# Substitutions in a nanobody directed at a GIY-YIG domain-containing protein

The target was a GIY-YIG domain-containing protein from Caudoviricetes.

Target sequence: MDSDSNAGVYVLRLEHGKWYVGYSADLAHRLDRHTRGGGAAGWTRTHKVLEVYAVVRGVGKDYEREATLSLMRQCGWENVRGAGWCCEYLAHPPKALRS

Starting nanobody, numbered sequentially along the chain: EVQLVESGGGLVQAGGSLRLSCVASGIGFKLRHAAWYRQPPGNERDWVATILFDVTKYADSVKGRFTVSRDNAKNTLYLQMNSLEPEDTATYYCWDRDSNIWGQGTLVTVSS

Predicted starting complex, target first:
């Protein structure tokens, strides 16, 4: 059964020590666009994709959120985007990092 | 260089528990994307569990019985195995994605 195998969370390692965490219902198509540079917005345009660091299939947006927050804790919130924190500029650390 | 050394394997009766450790040594390792695999006797190596940053995922066959954790201060990855069954008998390996290094393995034997 392939329904969950095509959806999931991915983590991109970017230039300049930056990271992006995303969710897609069509992982293959989304990752292909990122690695070709097509469909890139703001953050991944400013910090080009160096590699697809991780792909976790069969998980949803809760996983995406927790992975984004965990990576922010490890690498600094300024260096990570994803899960609703997609603006190139964040004035403050996400409140969720405090818990 | 990074080295991974598993320990904690042994003989245990069905229903018992073991905690495996995977100690990472070397410059700059973080175990931020790491996994446990196992190889039952005469079979292929199977995925058991992954830790990505602090988020975990488990194979269906071990869900609810096994727990992965990491102690960053000790550079150690753990696999807590509860309610062990004979089919859990295998050599257990840890793997670190960043270094792409495998440990040597630790044998777990679950008797009925």
């Amino acid at each position: 059964m392939d329904s969950d195998s095509n959806a999931g969370v991915y983590v991109l390692r970017l230039e300049h020590g930056k990271w992006y965490v995303g969710y897609s219902a069509d992982l293959a198509h989304r990752l292909d666009r990122h690695t070709r540079g097509g469909g890139a917005a703001g953050w991944t345009r400013t910090h080009k994709v160096l590699e697809v660091y991780a792909v976790v299939r069969g998980v949803g947006k809760d996983y995406e959120r927790e992975a984004t927050l965990s990576l922010m804790r490890q690498c600094g919130w300024e260096n990570v985007r994803g899960a609703g924190w997609c603006c190139e500029y964040l004035a403050h650390p996400p409140k969720a990092l405090r818990s | 260089e990074v080295q991974l050394v598993e320990s904690g394997g042994g003989l245990v009766q069905a229903g018992g528990s073991l905690r495996l450790s995977c100690v990472a040594s070397g410059i700059g390792f973080k175990l931020r994307h790491a996994a446990w695999y196992r190889q039952p006797p005469g079979n292929e190596r199977d995925w058991v569990a992954t830790i990505l940053f602090d988020v975990t995922k488990y194979a269906d066959s071990v869900k609810g019985r096994f727990t992965v954790s990491r102690d960053n201060a000790k550079n150690t990855l753990y696999l807590q195995m509860n309610s062990l069954e004979p089919e859990d008998t295998a050599t257990y390996y840890c793997w670190d994605r960043d270094s792409n290094i495998w440990g040597q393995g630790t044998l777990v034997t679950v008797s009925s």

All structures and binding outcomes described here were computed rather than measured.

## 1. L52D and D98T

The starting nanobody served as the first reference. Its L52 (CDR2) packed against target A54, while its D98 (CDR3) packed against and hydrogen-bonded to target Y53. For L52D with D98T, predicted affinity showed a large decline from the reference.

No reliable pose emerged, and the pair was discarded. Burying a charge at position 52 may have been costly, but the substitutions were not tested separately.

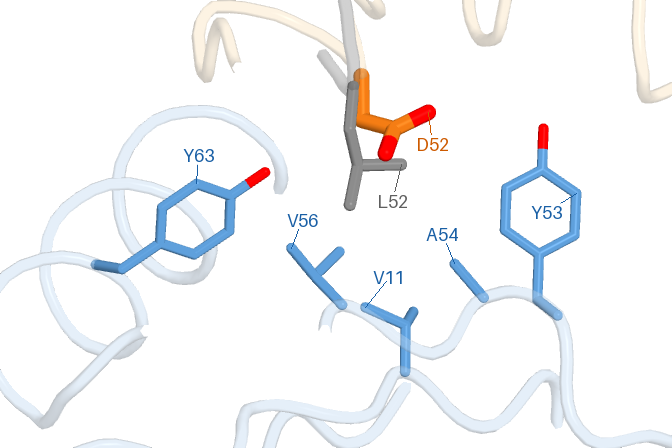
L52D overlaid on the reference pose near target V11, Y53 and A54, with the old side chain gray, the new one orange and target residues blue. These views use one predicted model apiece and draw its polar contacts as dashes; the text follows the consensus of the predictions, so the two can differ.

## 2. H33F

Binder H33 (CDR1) lay against target Y53 and A54, on a strand. The H33F variant was a stronger predicted binder than the reference.

Phenylalanine kept the same partners, although binder K57 lost its packing on target V56. A nonpolar ring probably suited this surface better than a polar imidazole. This variant became the reference.

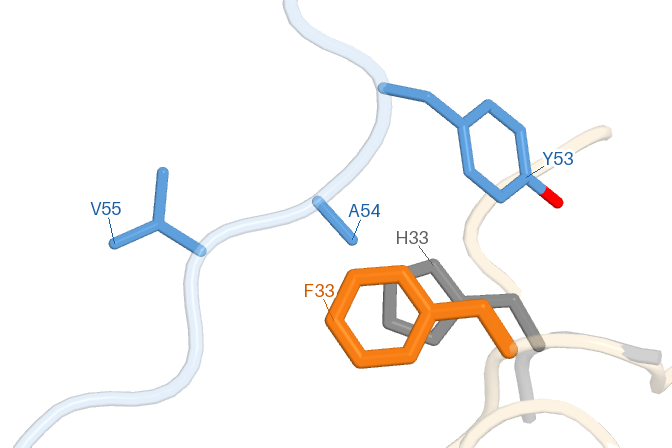
H33F beside target Y53, A54 and V55.

## 3. V55I and D98N

Binder V55 (CDR2) rested on the helical target residues Y63, E66 and A67, and binder D98 engaged target Y53. Together, V55I and D98N appeared highly unfavorable to predicted binding.

The variant had no dependable pose and was dropped. Both substitutions were conservative, one adding a carbon and the other removing a charge, and either could have been responsible.

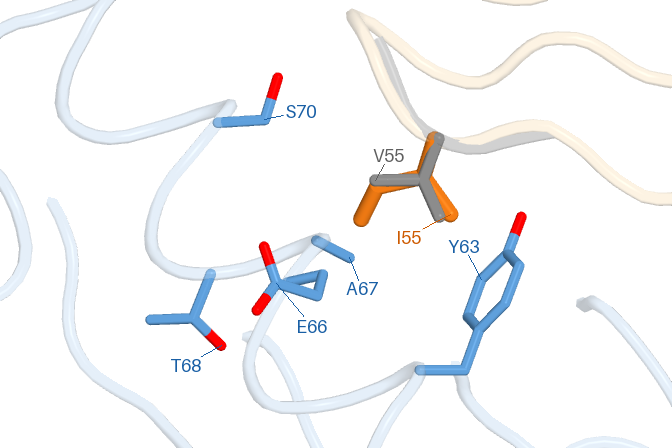
V55I overlaid on the reference pose near target Y63, E66 and A67.

## 4. L52R

Binder L52 packed on target A54. On its own, L52R made the modelled binder far less sticky toward the target.

The complex could not be placed with confidence. Arginine is long and charged, and presumably fitted poorly where leucine met a nonpolar surface. Leucine was retained.

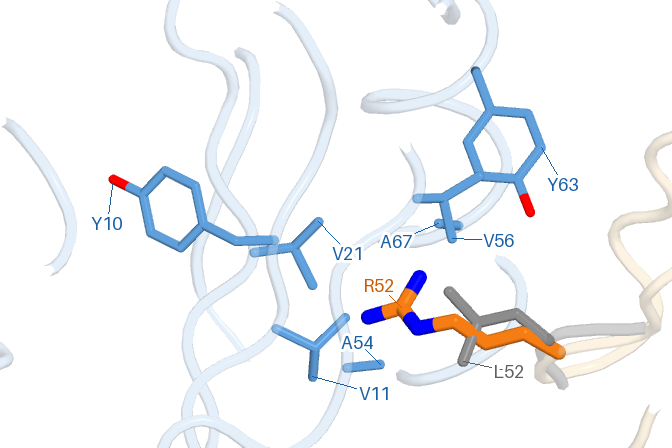
L52R overlaid on the reference pose near target V11, A54, V56 and Y63.

## 5. L52F

L52F exchanged the same binder leucine, next to target A54, for an aromatic residue. Predicted affinity fell far below that of the reference.

Again no trustworthy pose was found, and leucine stayed. Hydrophobicity alone was evidently insufficient, which suggested that the site also selected for size and shape.

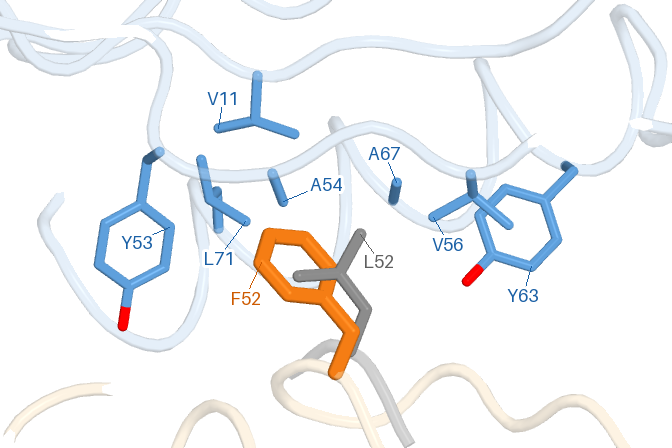
L52F with target V11, A54, V56 and Y63.

## 6. Y58A

Binder Y58 (CDR2) had no persistent contact with the target. The Y58A variant was comparable to the reference in predicted binding.

Alanine only grazed target D2, while binder K57 regained target V56 and hydrogen-bonded to the backbone of target G58. The tyrosine ring seemed dispensable, but the reference was left unchanged.

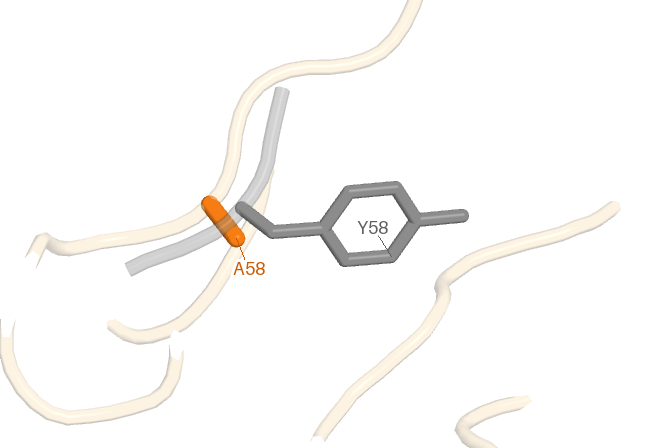
Y58A, with no target residue close enough to draw.

## 7. Y58S

Y58S put a small polar residue in place of the same unengaged binder tyrosine. It appeared inconsequential for predicted binding.

Serine likewise made no lasting contact, as would be expected at a position outside the interface. It was not adopted.

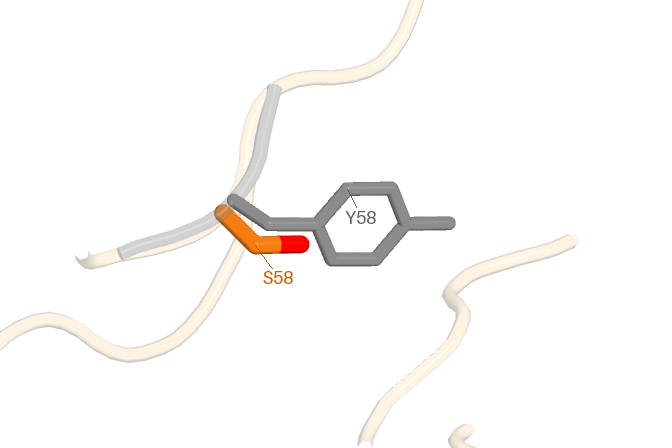
Y58S, with no target residue within drawing range.

## 8. V55F

Binder V55 sat against target Y63, E66 and A67. V55F left the binder much less adherent in the prediction.

Phenylalanine touched the same residues, and binder D54 gained packing on target S70. However, binder R32 lost its hydrogen bond to target Y53, binder F53 left target S70, and binder K57 left target V59. The bulky ring probably pushed neighboring contacts apart, and valine was kept.

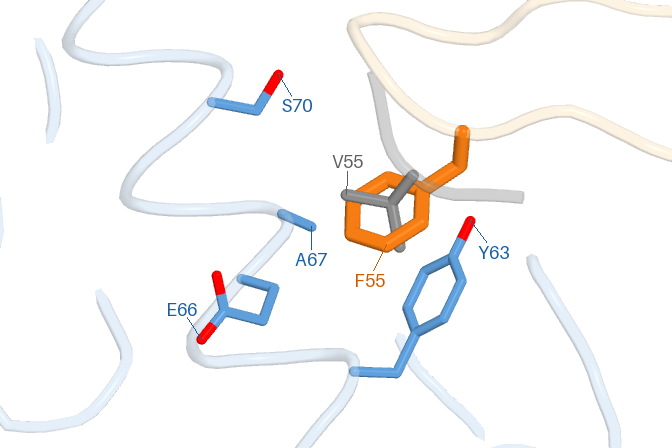
V55F against target Y63, E66, A67 and S70.

## 9. F53W and Y58A

Binder F53 (CDR2) packed between the target's strands (V11, Y53) and helical residues (S70, L71, Q74), whereas binder Y58 had no steady partner. With F53W and Y58A, predicted affinity improved on the reference.

Tryptophan gave up target V11 but reached W19 and C75. Binder L52 took over target V11, binder D54 hydrogen-bonded to target Q74, and binder K57 packed on target V56. Since Y58A alone had been neutral, the gain most likely came from the larger indole filling this site more completely. Both substitutions entered the reference.

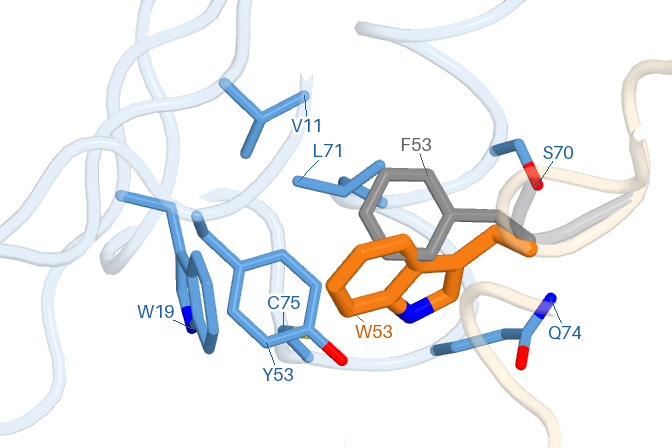
F53W among target V11, W19, Y53, S70, L71, Q74 and C75.

## 10. W53M and D54G

Binder W53 occupied the site between target W19 and L71, and binder D54 (CDR2) hydrogen-bonded to target S70 and Q74. The variant carrying W53M and D54G was a far weaker predicted binder than the reference.

Methionine packed only on target Y53 and L71, with a backbone hydrogen bond to S70, which glycine scarcely reached. Binder R32 also lost its hydrogen bond to target Y53. Losing the broad aromatic surface was a plausible cause, although the pairing prevented a firm assignment. Neither substitution was kept.

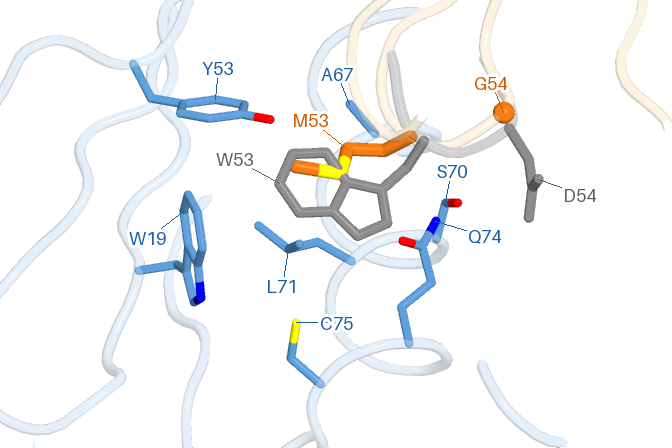
W53M and D54G near target W19, Y53, S70, L71 and Q74.

## 11. V55I and A58Y

Binder V55 packed on target Y63, E66 and A67 and made a backbone hydrogen bond to Y63; binder A58 had no regular contact. Combining V55I with A58Y seemed strongly detrimental to computed binding.

Isoleucine extended to target S70 but lost the hydrogen bond, and tyrosine remained unengaged. Binder L52 shifted from target V11 to A54, and binder K57 lost its bond to target G58. Position 58 had been indifferent earlier, so crowding at position 55 was the likelier explanation. The reference stood.

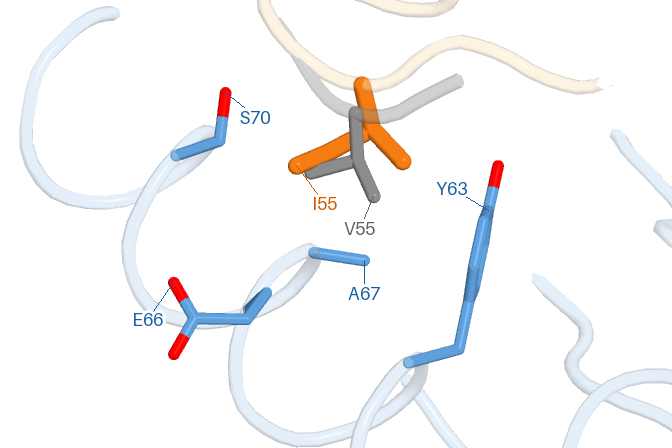
V55I beside target Y63, E66, A67 and S70.

## 12. R32N

Binder R32 (CDR1) packed on target W19 and hydrogen-bonded to target Y53. R32N reduced the binder's predicted hold on the target.

Asparagine only brushed target Y53. Among other rearrangements, binder W53 lost target C75 and binder D54 lost its bond to target Q74. The shorter side chain probably could not span the distance to both aromatic residues, so arginine remained.

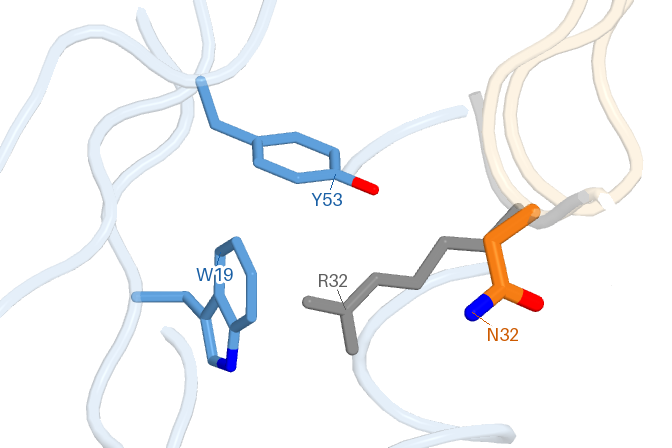
R32N near target W19 and Y53.

## 13. L31F and D54G

Binder L31 (CDR1) made no sustained target contact, while binder D54 hydrogen-bonded to target S70 and Q74. For L31F with D54G, predicted affinity rose above that of the reference.

Neither new residue held a steady contact. Instead, the backbone of binder W53 hydrogen-bonded to target S70 and Q74, and binder framework residue R70 bonded to target Q74, although binder V55 lost target A67. Glycine may have let the loop settle against the helix when tryptophan was present, but an indirect effect of L31F could not be excluded. Both were carried into the reference.

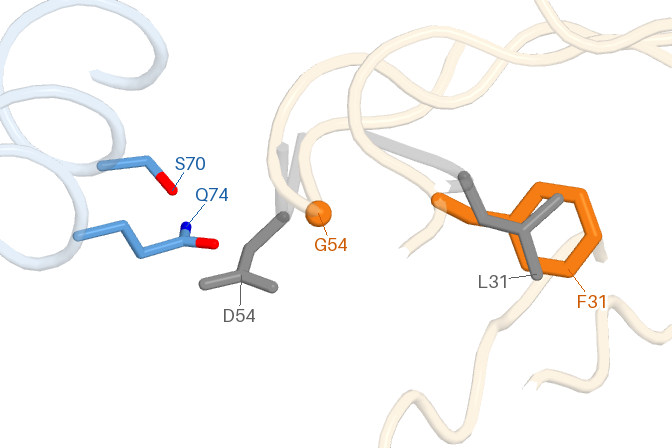
D54G and L31F, shown with target S70 and Q74.

## 14. R97G

Binder R97 (CDR3) formed a salt bridge with target E51, packed on target Y53 and hydrogen-bonded to its backbone. The R97G variant was predicted to bind far more weakly than the reference.

Glycine preserved none of these interactions, and binder R32 lost its packing on target W19. Arginine, which was retained, apparently anchored this edge of the interface through both charge and reach.

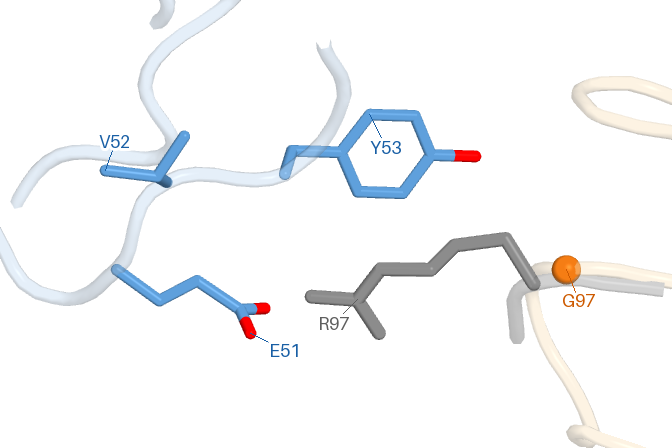
R97G near target E51, V52 and Y53.

## 15. V55I and R97F

Binder V55 contacted target Y63 and E66, and binder R97 held target E51 and Y53. Introducing V55I and R97F appeared very damaging to predicted binding.

The nanobody adopted a different pose. Phenylalanine packed on target V11, Y53, A67, S70 and L71, while isoleucine made only a backbone hydrogen bond to target Q74. The aromatic ring may have been drawn to the site previously held by binder W53, but the effects of the two substitutions could not be separated. The variant was set aside.

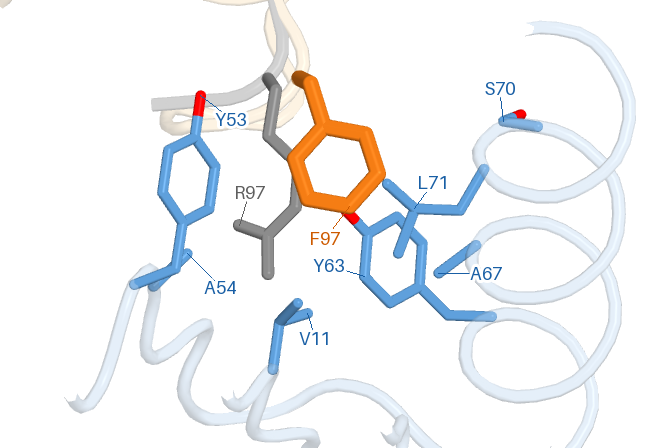
R97F with the old binder overlaid on the variant's pose, near target V11, Y53, A67, S70 and L71.

## 16. L52F

L52F was tested in the current reference, where binder L52 packed on target V11. It sharply lowered the binder's expected grip on the target.

No credible pose resulted, and leucine was kept. The intervening substitutions had apparently made no room for a ring.

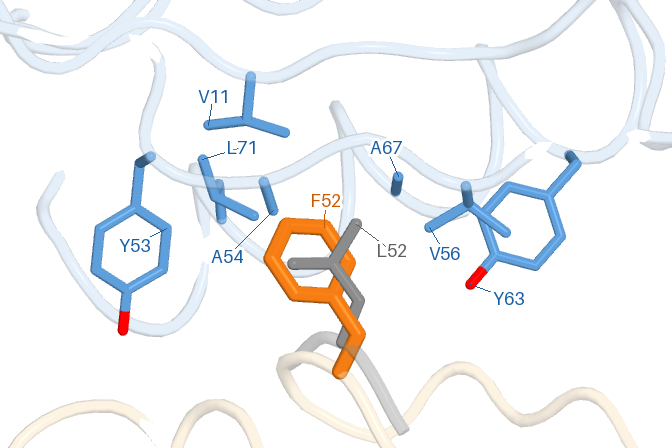
L52F near target V11, Y53, A54 and L71.

## 17. W53D and R97W

Binder W53 packed on target W19, Y53, L71, Q74 and C75, and binder R97 paired with target E51. With W53D and R97W, computed affinity declined steeply from the reference.

The pose changed: aspartate formed a salt bridge with target R13, and the new tryptophan packed on target V11, Y53, A67 and L71. These contacts apparently could not replace the original aromatic and charged anchors. Both substitutions were rejected.

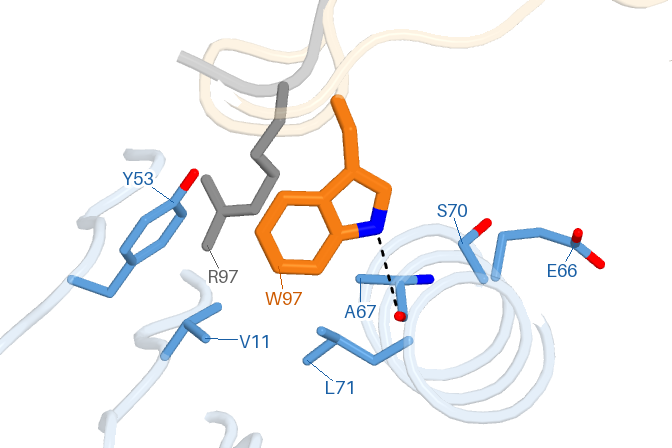
R97W with the old binder overlaid on the variant's pose, near target V11, Y53, A67 and L71.

## 18. L52W

L52W replaced the binder leucine on target V11 with the largest aromatic side chain. The variant was a much weaker predicted binder than the reference.

It yielded no reliable pose, consistent with a nonpolar site of limited size, and was not retained.

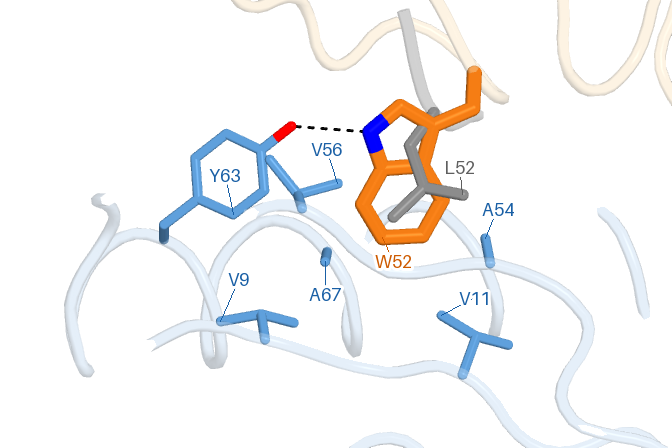
L52W among target V9, V11, A54, V56 and Y63.

## The resulting design

Variant 13 was the best overall, carrying L31F, H33F, F53W, D54G and Y58A. It had a confidently modelled interface and was predicted to bind far better than the starting nanobody.

Final sequence: EVQLVESGGGLVQAGGSLRLSCVASGIGFKFRFAAWYRQPPGNERDWVATILWGVTKAADSVKGRFTVSRDNAKNTLYLQMNSLEPEDTATYYCWDRDSNIWGQGTLVTVSS

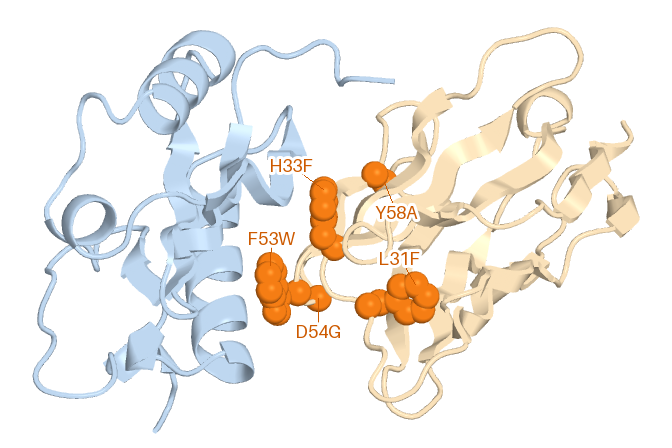
The final complex, with the target pale blue, the binder pale orange and side chains that differ from the start as orange spheres.

## What the target wanted from a binder

The predictions favored aromatic packing on and around target Y53: tryptophan at binder position 53, reaching target W19, L71 and C75, and phenylalanine at binder position 33, over target Y53 and A54. They also favored long, basic side chains, with binder R97 pairing with target E51 and binder R32 spanning target W19 and Y53.

Binder positions 52 and 55 were best left as leucine and valine, against target V11 and Y63 respectively. Charged or aromatic residues at 52 and larger residues at 55 were the substitutions to avoid, along with loss of either arginine or the tryptophan.

Binder D98 was worth preserving, although it was never changed alone, and binder G54 and F31 were favored only as a pair. Binder position 58 accepted tyrosine, alanine or serine with little predicted consequence.